Editing a minibinder against tubulin-specific chaperone A

The target was tubulin-specific chaperone A from Mesangiospermae.

Target sequence: MATMRNLKIKTGTCKRIIKELHSYEKEVEREAAKTADMKEKGADSYDLKQQENVLAESRMMVPDCRKRLEAALADLKGTLGELEESEQKSGPEIDDARRTIVEGRP

Starting minibinder: MSAEDRRRIRLYLRRLRDFKYELENALADGDSDSSADEVEEIIEELRKLLRAFAAEIARVREEERRQ

In silico complex, binder last:
């Protein structure tokens, strides 16, 4: 049984995961840039190996987060569809859910 | 324990830290009517994470027994 309250909660869940994904992607960018700079400057091999591990770990968070987002978006879309079938087709919760679905697309 | 096992375990540990942050944000950002519902949803996701983590640890322990 889909409700506007459930829709609002699931929209929030998706928004939190989208923020997490952006944060992990920015982390990967920073760590990749740091690794590249260390290589260019001839950093110590031990320090470079440690930094490469940091980068590898940050990269693992992105596919995990995308998988969680995909599942949350599917759940949100299902709830939205049930509300639309029961003729609840407009309102701020509906608009927010639709915007969030668009934002969460790859 | 392999290097890959350690990385997977660190991923679970990092997810646990993120759940604390999510709960803090849910209490700060939600209105009083909806924040308990949001917290409950986050707790349910945390339960799923803990079950997956326990299953991963069990898999690692079983592999070590077979070696």
């Amino acid at each position: 049984m889909a409700t506007m309250r459930n829709l609002k909660i699931k929209t929030g869940t998706c928004k939190r995961i989208i923020k997490e994904l952006h944060s992990y992607e920015k982390e990967v960018e920073r760590e990749a840039a740091k690794t590249a700079d260390m290589k260019e400057k001839g950093a110590d091999s031990y320090d470079l190996k440690q930094q490469e591990n940091v980068l590898a770990e940050s990269r693992m968070m992105v596919p995990d987060c995308r998988k969680r987002l995909e599942a949350a978006l599917a759940d949100l879309k299902g709830t939205l569809g049930e509300l639309e079938e029961s003729e609840q087709k407009s309102g701020p919760e509906i608009d927010d859910a639709r915007r969030t679905i668009v934002e969460g697309r790859p | 324990m392999s290097a890959e096992d350690r990385r997977r375990i660190r991923l679970y540990l990092r997810r646990l830290r993120d759940f604390k942050y999510e709960l803090e944000n849910a209490l700060a950002d939600g209105d009083s009517d909806s924040s308990a519902d949001e917290v409950e949803e986050i707790i349910e996701e945390l339960r799923k994470l803990l079950r997956a983590f326990a299953a991963e640890i069990a898999r690692v322990r079983e592999e070590e027994r077979r070696q």

Every structure and effect described here was computed, not measured.

The first step paired D18E with D33N, and the combination was predicted to be harmful. Asp18, on the binder's first helix, had hydrogen-bonded to the target's Tyr24, while Asp33, on the second helix, had made a backbone hydrogen bond to the target's Arg5. The variant could not be placed reliably on the target, and neither edit could be blamed individually.

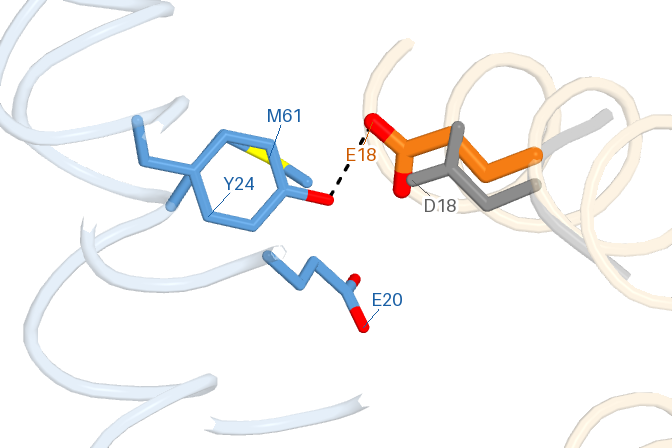
D18E near the target's Glu20, Tyr24 and Met61, with the old side chain in gray, the new one in orange and target residues in blue. Each close-up shows one of several predicted models, with close polar atoms joined by dashes; the discussion ignores those that don't recur across predictions.

Next came R14E, which was predicted to be harmful. On the first helix, Arg14 had formed a salt bridge with the target's Glu27 and rested against its Met61. With glutamate there, no dependable binding arrangement emerged, probably because an attraction between opposite charges had become a repulsion between two acids.

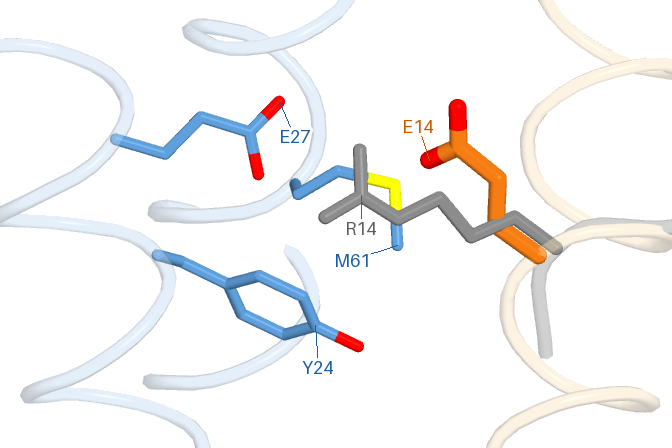
R14E, laid onto the earlier design's pose, with the target's Tyr24, Glu27 and Met61.

Together, E22D and E38K were predicted to be harmless, bringing no real change. The binder's Glu38 had held a salt bridge to the target's Arg16, whereas Lys38 found no lasting partner. Asp22, on the first helix, picked up a bridge to that same arginine, though it stayed near the target's like-charged Glu20. One bridge may have replaced the other. Neither edit was kept.

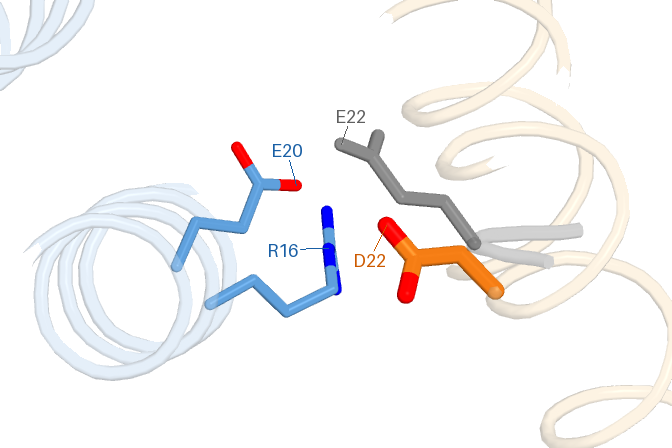
E22D with the target's Arg16 and Glu20.

The step combining R7K and D18L also came out as harmless in the prediction, and was set aside. Lys7 kept the arginine's contact with the target's Met60 but dropped its hydrogen bond to Asn53. Leu18 leaned on the target's Glu20 and Tyr24, giving up a hydrogen bond but removing an acid from beside Glu20. Gains and losses may have cancelled.

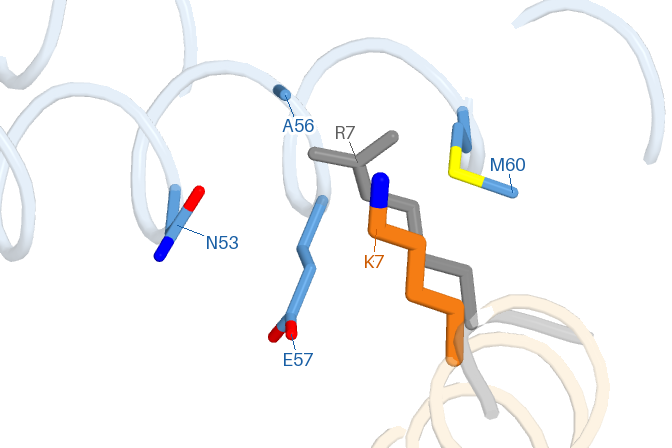
R7K with the target's Asn53, Ala56, Glu57 and Met60.

E41K, on the second helix, was predicted to do harm. Glu41 had simply lain against the target's Ile9, yet the lysine variant had no convincing placement. That contact did not explain the result, although a positive charge may be unwelcome on a target helix rich in lysine and arginine.

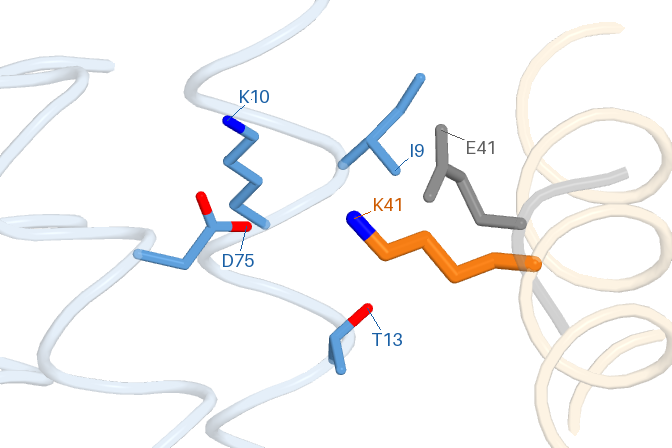
E41K with the target's Ile9, Lys10, Thr13 and Asp75.

For I42V, the prediction was a harmless edit with no benefit. Ile42 had pressed against the target's Arg16, which valine, one carbon smaller, only grazed. The binder's Glu38 also lost its salt bridge to Arg16, while its Glu22 gained contact with the target's Glu20. The design tolerated this reshuffling, but isoleucine stayed.

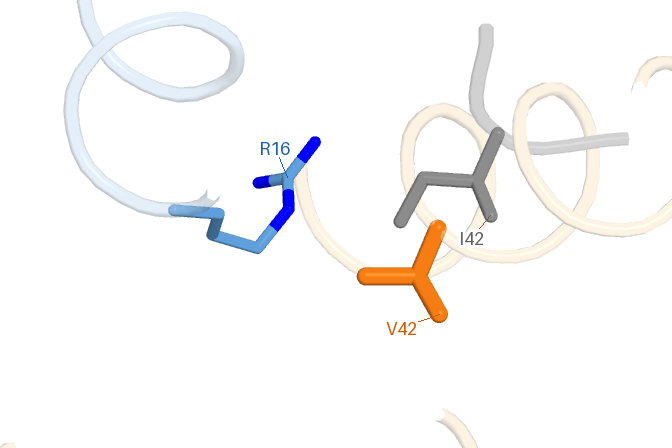
I42V with the target's Arg16.

A3L and E22D, made together, were predicted to be helpful, and both entered the best design so far. Ala3 had made no consistent contact, and Leu3 just brushed the target's Asn53. Asp22 again formed a salt bridge with the target's Arg16, this time with Glu38 still in the binder. Elsewhere, the binder's Arg15 reached the target's Met61, and its Asp18 met Glu20. The new bridge was a plausible contributor, but neither edit was tested alone.

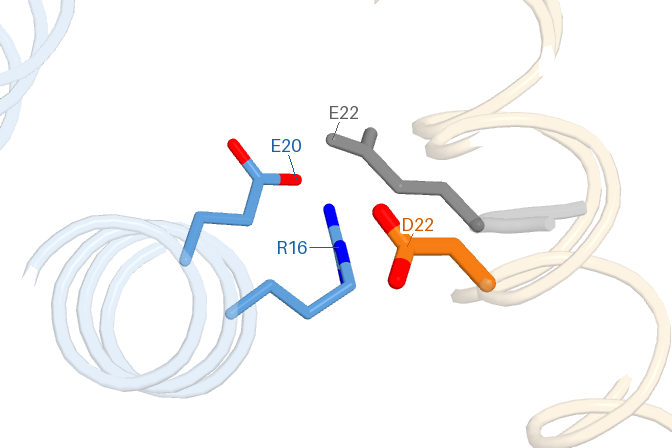
E22D with the target's Arg16 and Glu20.

Trimming the first helix with R7A was predicted to be harmful. By now Arg7 lay across the target's Ala56, Glu57 and Met60 and hydrogen-bonded to Asn53. Alanine retained only Met60, and the binder's Arg15 slipped off the target's Met61. A lone methyl group was probably too small for this surface.

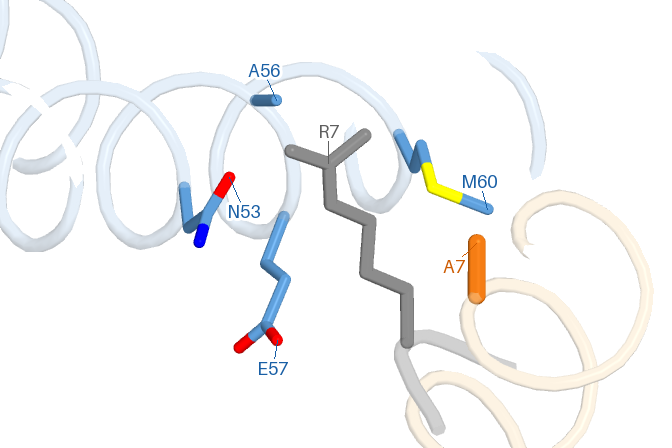
R7A with the target's Asn53, Ala56, Glu57 and Met60.

One position along, R8Y was predicted to be harmless but no better. Arg8 had scarcely reached the target's Met60, and tyrosine settled against it more fully. Aromatic rings often sit well beside methionine, but the added contact brought no evident reward, and the edit was dropped.

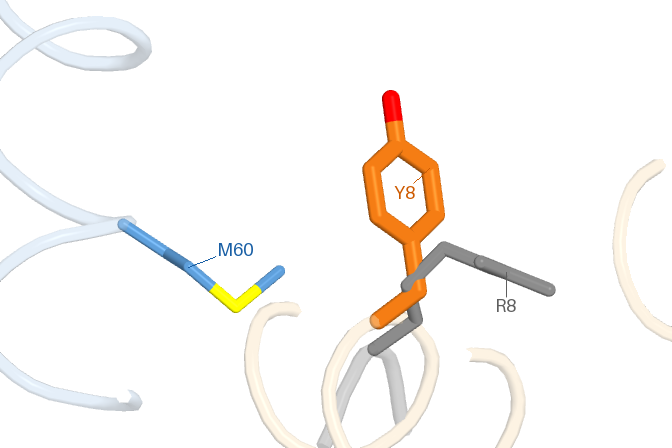
R8Y with the target's Met60.

The pairing of R15L and N25H was predicted to be very harmful. The binder's Arg15 had touched the target's Met61 and Arg68, and leucine kept only Met61. Position 25 stayed clear of the target with either side chain. Removing a positive charge beside Arg68 might have looked attractive, but the lost contact may have mattered more. An indirect effect of His25 could not be excluded.

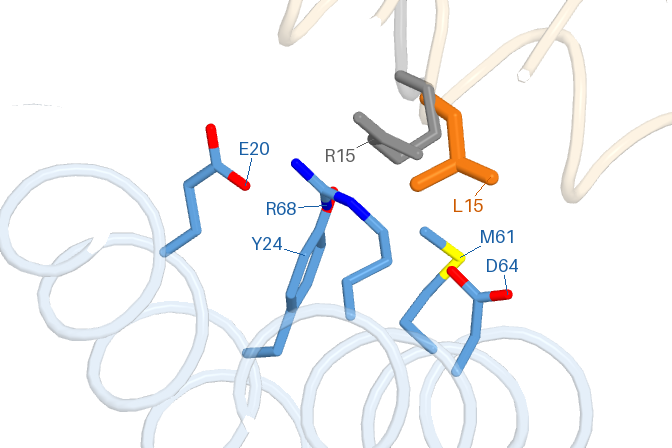
R15L with the target's Glu20, Tyr24, Met61, Asp64 and Arg68.

R7L was predicted to be helpful and was carried forward. Leucine gave up the hydrogen bond to the target's Asn53 but still covered Ala56, Glu57 and Met60, and the binder's Arg14 gained contact with Glu57. Set beside alanine, and the lysine tolerated in an earlier pair, this suggested that the position needed enough hydrocarbon bulk more than a charge or a hydrogen bond.

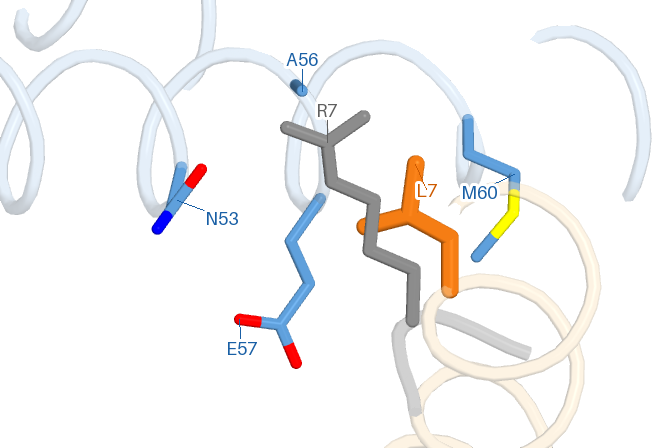
R7L with the target's Asn53, Ala56, Glu57 and Met60.

The prediction for D18V was that it would be helpful, so valine joined the best design so far. Asp18 had touched the target's Glu20 and hydrogen-bonded to Tyr24, while valine touched only Glu20. The binder's Leu11 also left the target's Asp64, and its Asp22 lost both the bridge to Arg16 and its closeness to Glu20. Relief of repulsion around Glu20 probably outweighed the lost contacts. Leucine had also removed the acid at position 18 without a gain, but it was bulkier and came with R7K.

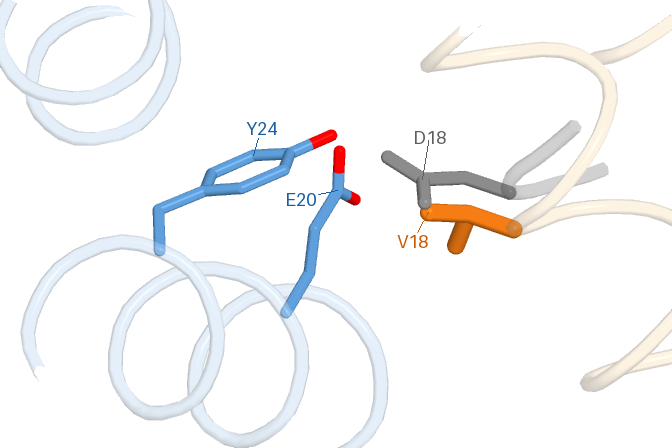
D18V with the target's Glu20 and Tyr24.

With E38Y, the predicted effect was very harmful. Tyrosine replaced the salt bridge to the target's Arg16 with a hydrogen bond, and the binder's Ser34 lost its hydrogen bond to the target's Lys8. Several other contacts returned, including the bridge from the binder's Asp22 to Arg16. Since earlier variants had tolerated losing the Glu38 bridge, the bulky ring may have been part of the problem, but the contacts did not account for so large a decline.

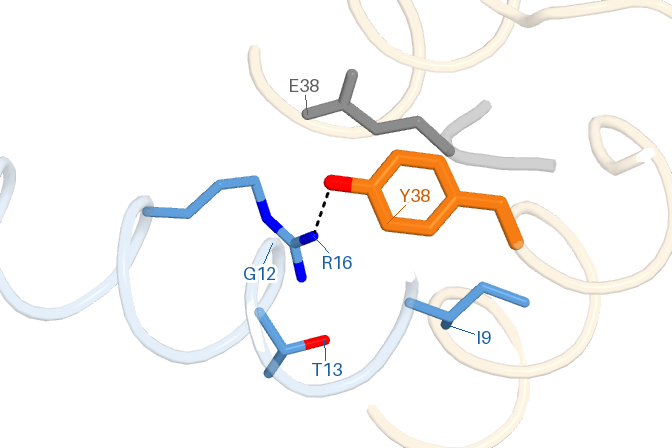
E38Y with the target's Ile9, Gly12, Thr13 and Arg16.

L11R combined with R15S was predicted to do great harm. The binder's Leu11 had nestled against the target's Met60 and Met61, and its Arg15 against Arg68. The variant no longer took up a credible position. Putting a charge on the methionines or removing the long side chain at position 15 could each have been responsible.

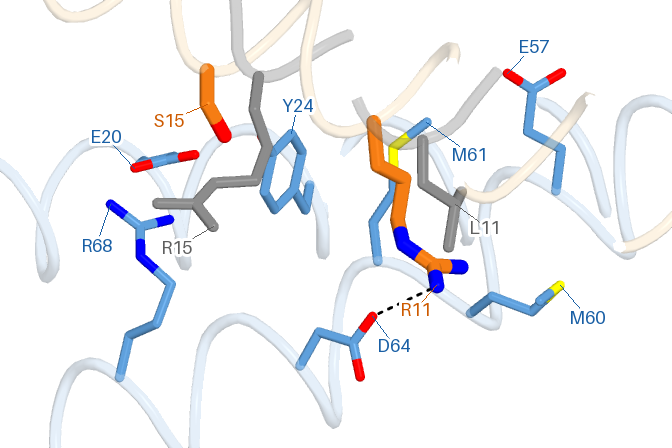
L11R and R15S with the target's Glu20, Tyr24, Glu57, Met60, Met61, Asp64 and Arg68.

L11M was predicted to be helpful, and it was kept. Like leucine, methionine lay against the target's Met60 and Met61, but it also reached Asp64. Its longer, unbranched side chain probably followed this surface more closely while remaining nonpolar.

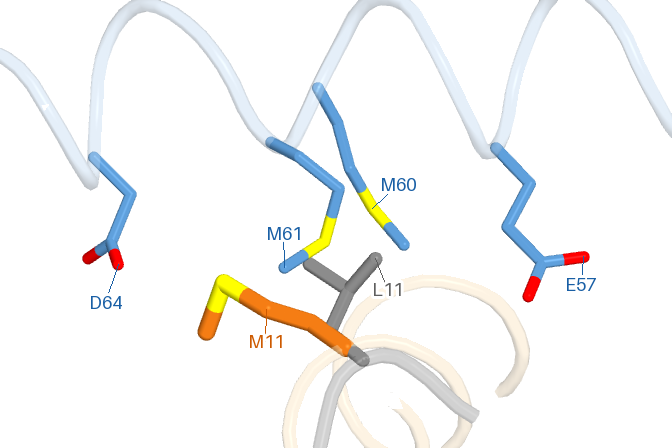
L11M with the target's Glu57, Met60, Met61 and Asp64.

E41Q was predicted to be harmless, leaving the best design so far as it stood. Glutamine rested on the target's Ile9 just as glutamate had. Taken with the lysine result, this suggested that position 41 could do without a negative charge but was poorly suited to a positive one.

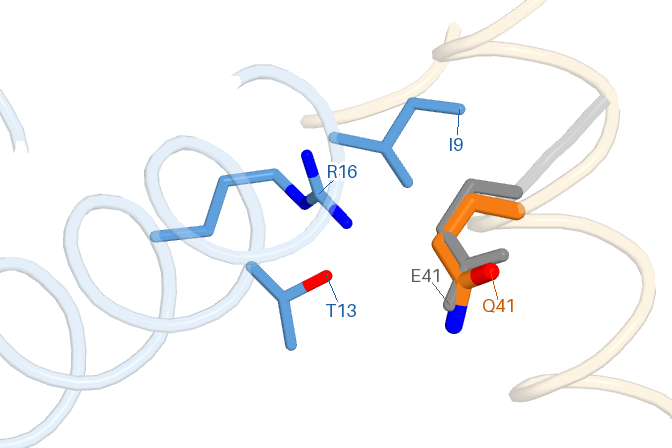
E41Q with the target's Ile9, Thr13 and Arg16.

The best design overall carried A3L, R7L, L11M, D18V and E22D. It was predicted to be far better than the starting minibinder, with a confidently modelled interface.

Final sequence: MSLEDRLRIRMYLRRLRVFKYDLENALADGDSDSSADEVEEIIEELRKLLRAFAAEIARVREEERRQ

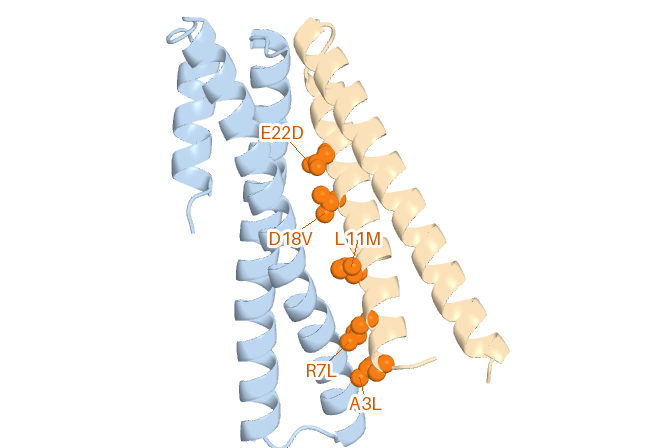
The final complex, with the target in pale blue, the binder in pale orange and side chains that differ from the start as orange spheres.

Against this target, the predictions favored a binder whose first helix offered sizeable nonpolar side chains to the patch around Met60 and Met61, with leucine at position 7 and methionine at 11. Beside them, the binder's Arg10 paired with the target's Glu57, and its Arg14 with both Glu27 and Glu57. A small, uncharged valine at binder position 18 suited the target's Glu20. Arg15 looked worth retaining despite facing the target's Arg68, though it was only ever replaced in paired edits.

The target's basic helix was met mainly by acids: the binder's Asp37 bridged to Arg5 and Glu38 to Arg16, with Asp22 and Ile42 also touching Arg16 and Ser34 hydrogen-bonding to Lys8. Glutamate or glutamine served at binder position 41, against the target's Ile9. The predictions argued against alanine at 7, glutamate at 14, tyrosine at 38 and lysine at 41, and more tentatively against a charge at 11.